# Nanobody substitutions against the RCK N-terminal domain of the MG323 homolog

The nanobody covered a glutamate-rich helical surface and the neighbouring strands of its target, the RCK N-terminal domain of the uncharacterized MG323 homolog from *Mycoplasma pneumoniae*. All structures and outcomes came from computational prediction, and none was measured in an assay.

Target sequence: RADFCIIGLGRFGMQVAHSLKENNFTLVLIDNDQHKTNTAAQEFDHVVCCDGSNLTALAELQLEEFSAVIVGVTNIEASIMICANLRELGQKNIIARAKNEVHNRVLRTMGIREALI

Starting nanobody: EVQLVESGGGVVQPGGSLRLSCAASGSLSSLGSLYWYRQAAGIERELIATINSRGRKVYVDSVKGRFTISRDNSENTMYLQMNSLRAEDTGLYYCAARPRGQPFLPKYWGQGTLVTVSS

Numbering runs sequentially along each chain, without an antibody numbering scheme. Residues belong to the nanobody unless identified as the target's. Each mutant was made from, and compared with, the best design so far.

## Pro99Glu and Gln102Trp

Pro99Glu with Gln102Trp, both in CDR3, left predicted binding about the same. Position 99 hydrogen-bonded to target Gln62 through its backbone, which glutamate preserved. Whereas Gln102 had only grazed the surface, tryptophan lay against target Arg1, Ala2, Thr26, Val28 and His46. The added contact brought no evident benefit, and the starting design was retained.

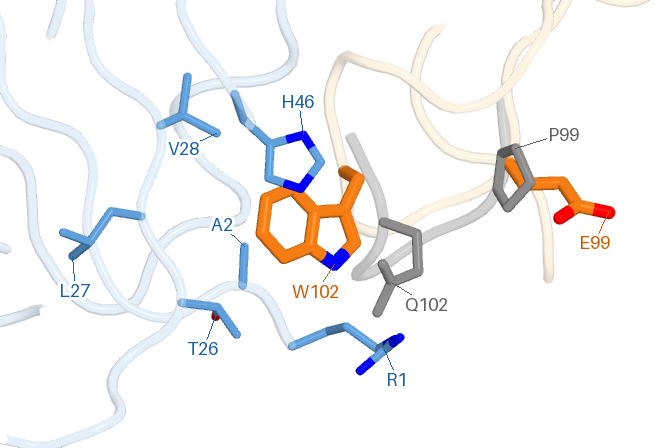
Gln102Trp and Pro99Glu, with old side chains in gray, new ones in orange and target residues, including Thr26, Val28 and His46, in blue. These views use one predicted model apiece and draw its polar contacts as dashes; the discussion ignores those that don't recur across predictions.

## Ser53His and Gly101Asn

The Ser53His and Gly101Asn mutant was a poorer predicted binder. Both positions kept their hydrogen bonds to target Glu65, and Asn101 added one to target Arg1. In CDR2, however, Asn52 and Arg54 lost bonds to the target backbone, so disturbance of that loop may have outweighed the addition.

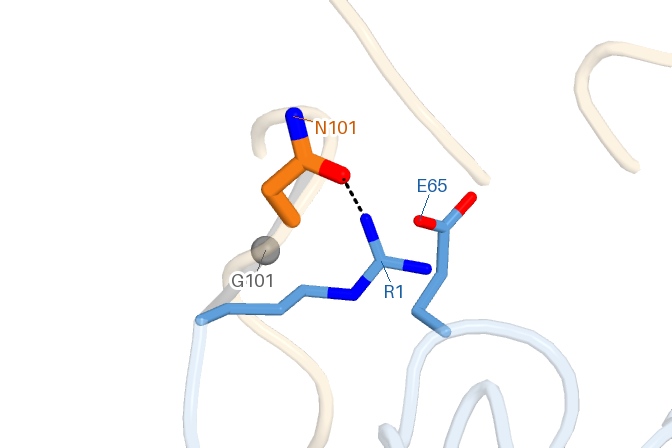
Gly101Asn with target Arg1 and Glu65.

## Pro99Glu and Phe104Asn

Pro99Glu with Phe104Asn caused a large predicted loss. Phe104 had covered target Val28 and Val48, while the small, polar asparagine scarcely reached target His46. The salt bridge from Arg100 to target Glu65 also disappeared. Because Pro99Glu had been tolerated earlier, removal of the aromatic ring was the likelier cause.

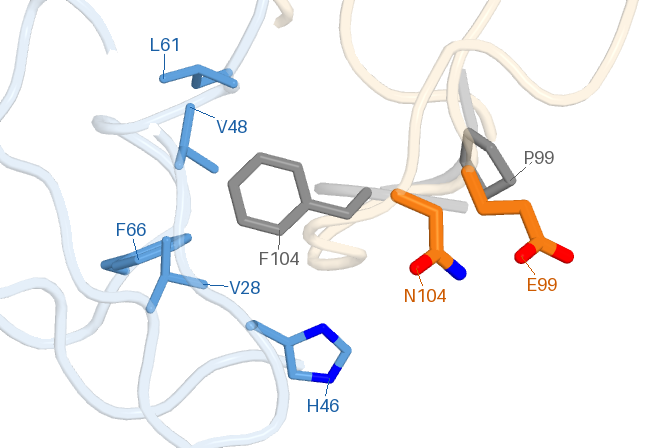
Phe104Asn and Pro99Glu with target Val28, His46 and Val48.

## Gly32Gln and Gln102Asp

Combining Gly32Gln in CDR1 with Gln102Asp gave a far poorer predicted binder. Both original residues had made only marginal contact near target Gln62. The mutant could not be placed reliably on the target, so contacts offered no explanation.

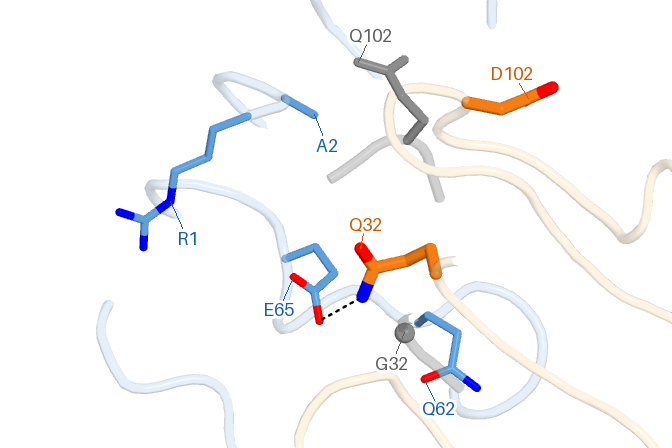
Gly32Gln and Gln102Asp with target Arg1, Gln62 and Glu65.

## Ser33Asn, Gly101Asn and Gln102Tyr

Ser33Asn, Gly101Asn and Gln102Tyr together produced a large predicted loss. The backbones of Ser33 and Gly101 had bonded to target Gln62 and Glu65, respectively. No dependable binding geometry emerged for the mutant, and the responsible substitution remained unknown.

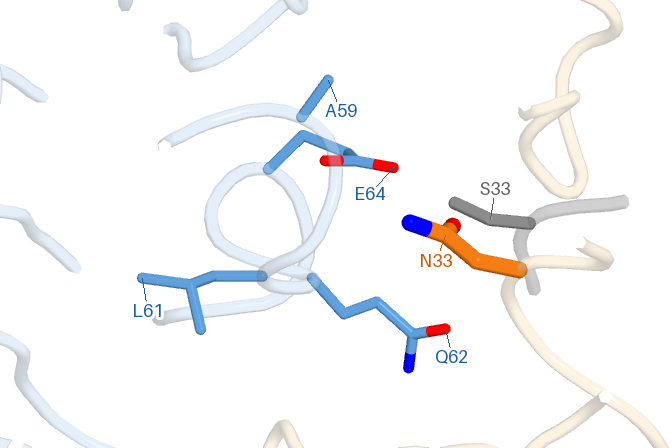
Ser33Asn with target Ala59, Gln62 and Glu64.

## Arg100His and Phe104Val

Arg100His with Phe104Val resulted in a predicted loss. Histidine, usually uncharged, reduced the salt bridge with target Glu65 to a hydrogen bond. Valine only brushed the strand surface that Phe104 had covered, suggesting that hydrophobicity without reach was insufficient, although either substitution could have contributed.

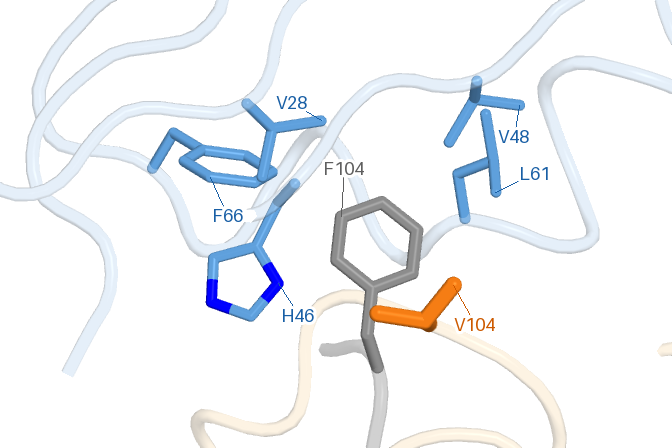
Phe104Val with target Val28, His46 and Val48.

## Arg54Leu and Gln102Phe

Arg54Leu and Gln102Phe yielded a slight predicted gain. In CDR2, leucine exchanged arginine's hydrogen bonds to the backbone of target Glu64 and Gly90 for packing against both, so those bonds appeared dispensable. Phe102 hardly touched target Arg1. Their contributions were not separated, and both were carried forward.

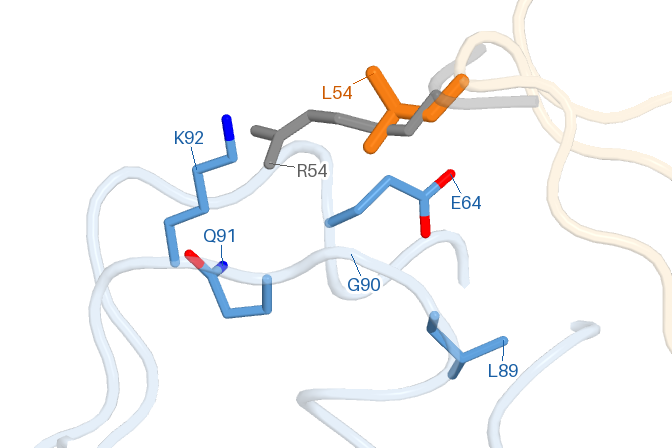
Arg54Leu with target Glu64, Gly90 and Lys92.

## Ser33Asn and Phe102Tyr

Ser33Asn with Phe102Tyr made no appreciable difference to predicted binding. Asn33 kept serine's contacts with target Gln62 and added a bond to the backbone of target Ala59, while Tyr102 bonded to that of target Arg1. Such bonds may only have repaid the cost of displacing water. Neither substitution was kept.

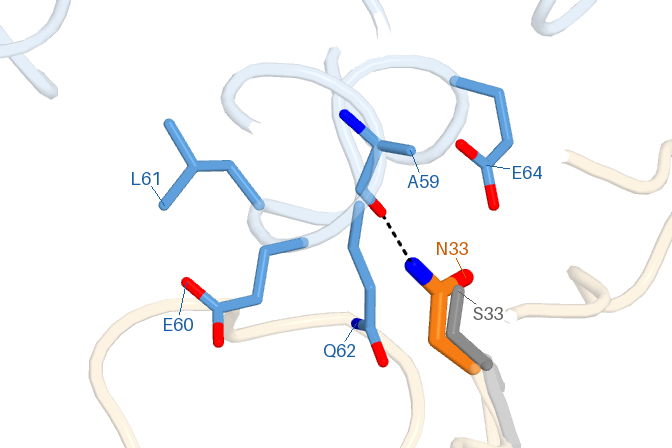
Ser33Asn with target Ala59, Glu60 and Gln62.

## Val58Ile and Phe102Tyr

The Val58Ile and Phe102Tyr mutant was a much poorer predicted binder. Isoleucine retained valine's packing against target Leu55, Thr56 and Ala59 and also reached target Leu89, which Arg56 ceased to pack against. Tyr102 formed a backbone bond to target Gln62, but Arg100 lost its salt bridge. As Tyr102 had just been tolerated, crowding at position 58 was a plausible cause.

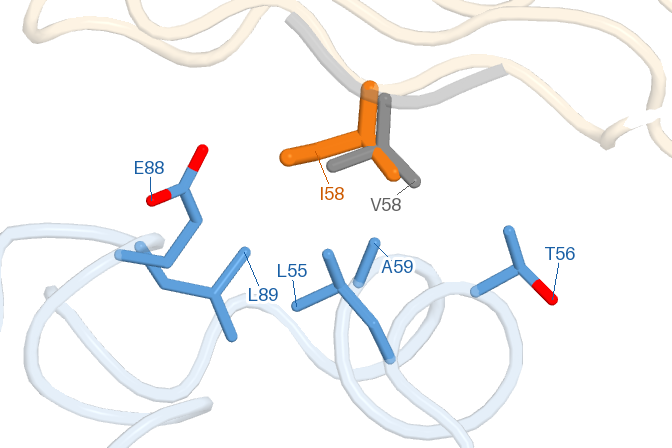
Val58Ile with target Leu55, Thr56, Ala59 and Leu89.

## Arg100His and Pro103Leu

Arg100His and Pro103Leu led to a predicted loss. His100 again made a hydrogen bond in place of the salt bridge to target Glu65, and Leu103 gave up proline's contact with target Phe66. Lys107 also lost its salt bridge to target Glu60, pointing to weaker charge pairing across CDR3.

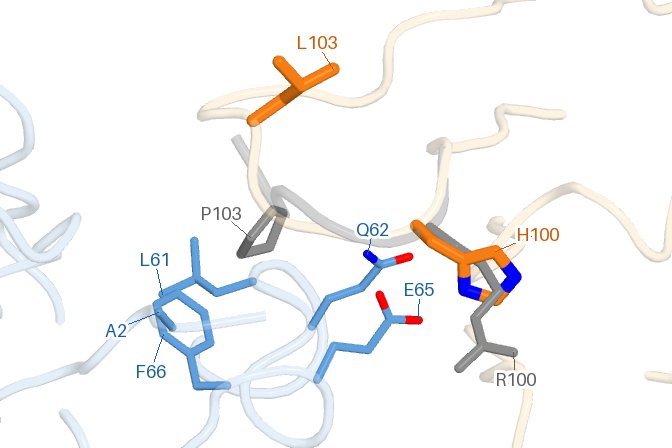
Arg100His and Pro103Leu with target Gln62, Glu65 and Phe66.

## Asn52Ile and Phe102Tyr

With Asn52Ile and Phe102Tyr, the nanobody became a far poorer predicted binder. Asn52 had hydrogen-bonded to target Glu64 and the backbone of target Leu89, which an isoleucine side chain cannot do. This may have explained the loss, but the mutant's placement was too uncertain to inspect.

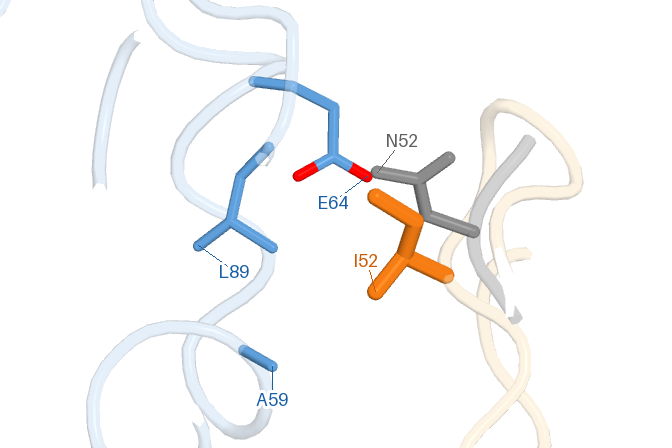
Asn52Ile with target Ala59, Glu64 and Leu89.

## Leu28Met, Phe102Arg and Phe104Tyr

Leu28Met, Phe102Arg and Phe104Tyr made a better predicted binder. Tyr104 kept an aromatic ring against target Val28 and His46, trading target Val48 and Leu61 for target Thr26, a more polar neighbour that may have suited its hydroxyl. Position 28 made no stable contact before or after, and Arg102 only skimmed target Gln62. No substitution could be credited alone, and all three entered the best design so far.

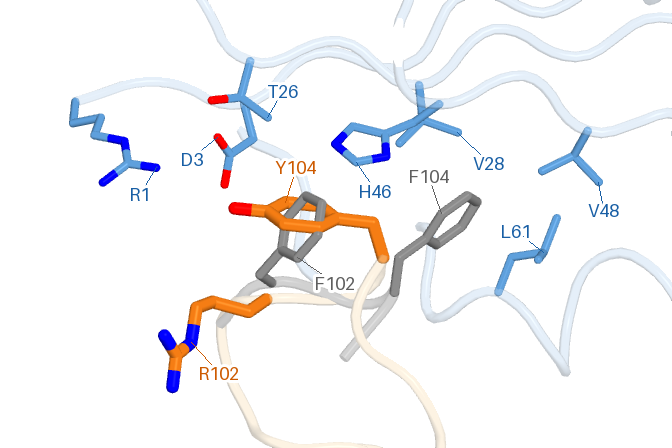
Phe104Tyr and Phe102Arg with target Thr26, Val28 and His46.

## Pro99Asp and Gly101Asp

Pro99Asp with Gly101Asp gave a predicted gain. Asp99 preserved the backbone bond to target Gln62, whereas Asp101 lost glycine's bond to target Glu65, so their own contacts did not explain the result. The benefit may have been indirect: Ser33 gained a hydrogen bond to target Glu64, Pro103 gained a backbone bond to target Gln62, and Arg100 settled against target Glu65. Both aspartates were carried forward.

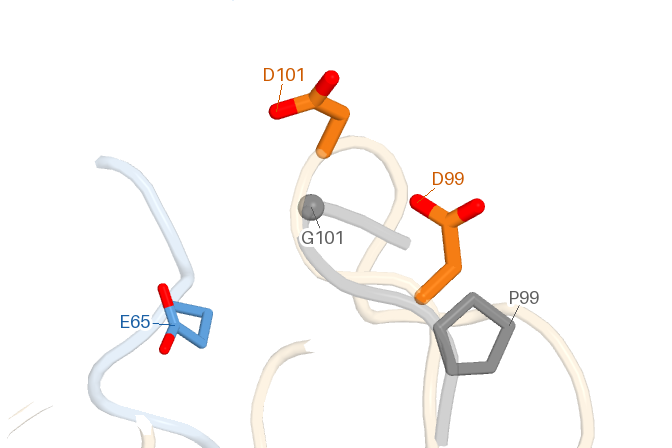
Gly101Asp and Pro99Asp with target Glu65.

## Ser33Thr, Pro103Phe and Lys107Asn

Ser33Thr, Pro103Phe and Lys107Asn incurred a large predicted loss. Phe103 reached target Val28 and His46 but forfeited the backbone bond to target Gln62. Thr33 and Asn52 no longer bonded to target Glu64, and Asn107 lacked lysine's salt bridge to target Glu60. The extra packing apparently could not replace these polar contacts.

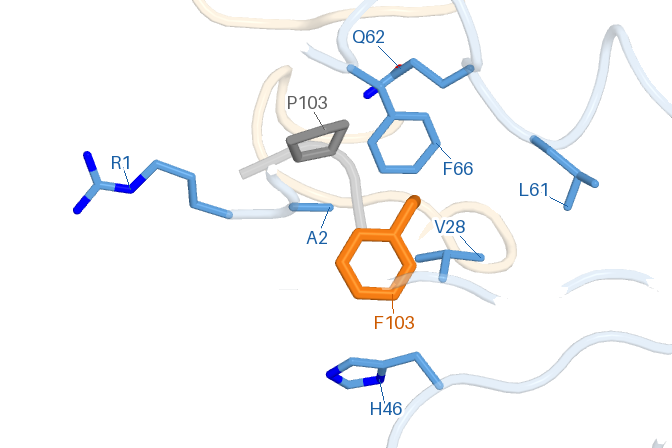
Pro103Phe with target Val28, His46, Gln62 and Phe66.

## Ser30Arg, Gly32Ser and Tyr104Asp

The mutant carrying Ser30Arg, Gly32Ser and Tyr104Asp was a far poorer predicted binder. Position 30 stayed off the interface, and Ser32 gained a bond to target Glu65 while Arg100 lost its salt bridge there. Tyr104 had rested against target Asp3, Thr26, His46 and Phe66, but aspartate only hydrogen-bonded to that histidine, again suggesting a need for a ring.

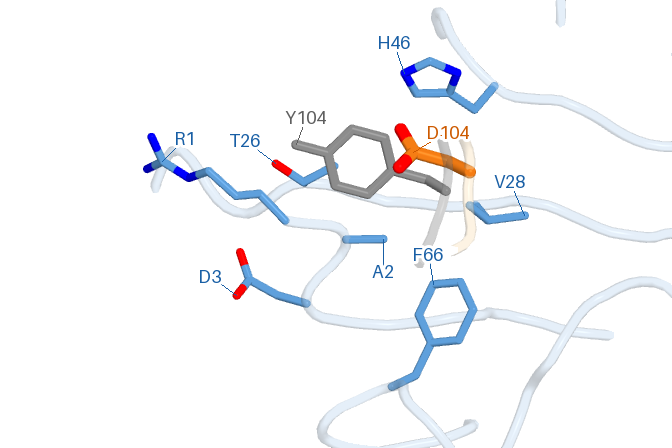
Tyr104Asp with target Asp3, Thr26, His46 and Phe66.

## Ser33Tyr, Tyr104Asp and Lys107Ser

Ser33Tyr, Tyr104Asp and Lys107Ser also brought a large predicted loss. Tyr33 bonded to target Glu65 in place of target Gln62 and Glu64. Asp104 again surrendered the aromatic packing, and Ser107 did not reach target Glu60. Each change could have played a part.

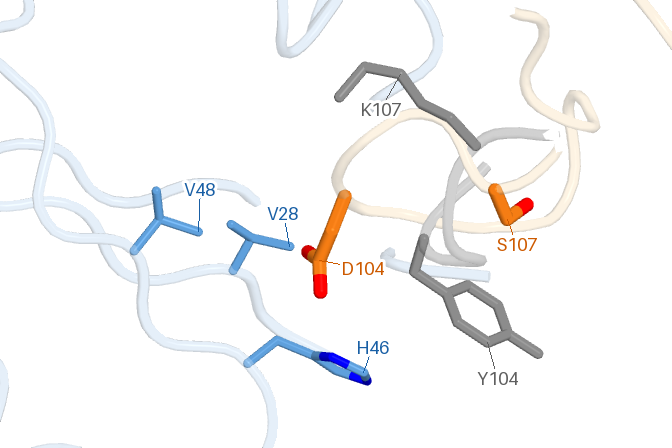
Tyr104Asp and Lys107Ser with target Val28, His46 and Val48, the old binder superimposed on the new pose.

## Thr50Val, Asp99Tyr and Tyr104His

After Thr50Val, Asp99Tyr and Tyr104His, predicted binding was essentially unchanged. Val50 packed against target Ala59, which threonine had only grazed, and Tyr99 kept the backbone bond to target Gln62. His104 retained contact with target Thr26, His46 and Phe66, consistent with a smaller ring sufficing. These substitutions were not adopted.

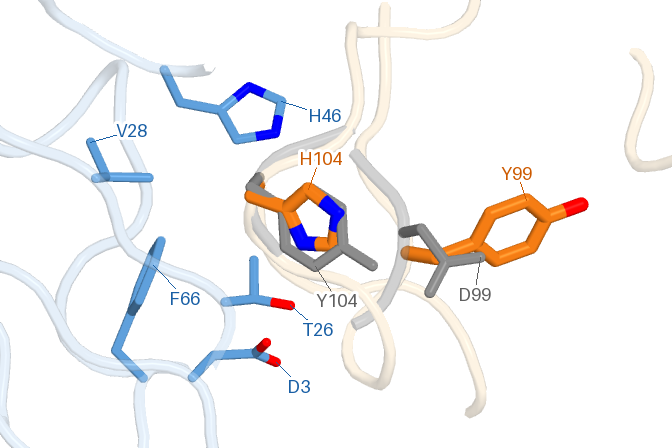
Tyr104His and Asp99Tyr with target Asp3, Thr26, His46 and Phe66.

## The final design

The best design overall carried Leu28Met, Arg54Leu, Pro99Asp, Gly101Asp, Gln102Arg and Phe104Tyr, and was a far better predicted binder than the starting nanobody.

Final sequence: EVQLVESGGGVVQPGGSLRLSCAASGSMSSLGSLYWYRQAAGIERELIATINSLGRKVYVDSVKGRFTISRDNSENTMYLQMNSLRAEDTGLYYCAARDRDRPYLPKYWGQGTLVTVSS

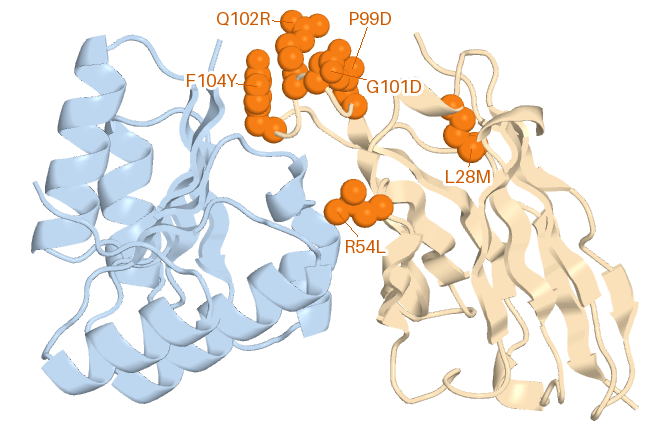
The final complex, with the target in pale blue, the nanobody in pale orange and side chains that differ from the start as orange spheres.

## What the predictions favored

The predictions favored polar partners for the target's glutamates: Lys107 for target Glu60, Arg100 for target Glu65, and the compact Asn52 and Ser33 for target Glu64. Tyr35 and Tyr37 also engaged target Glu60 but were never varied. Packing was best served by an aromatic ring at 104 over the target's strands, proline at 103 and valine at 58. Position 99, which bonded through its backbone, and the peripheral position 102 accepted varied side chains.

Because substitutions were always combined, these preferences remained inferences. They argued against small non-aromatic residues at 104, loss of positive charge at 100 or 107, a hydrophobic residue at 52, and added bulk at 58 or 103.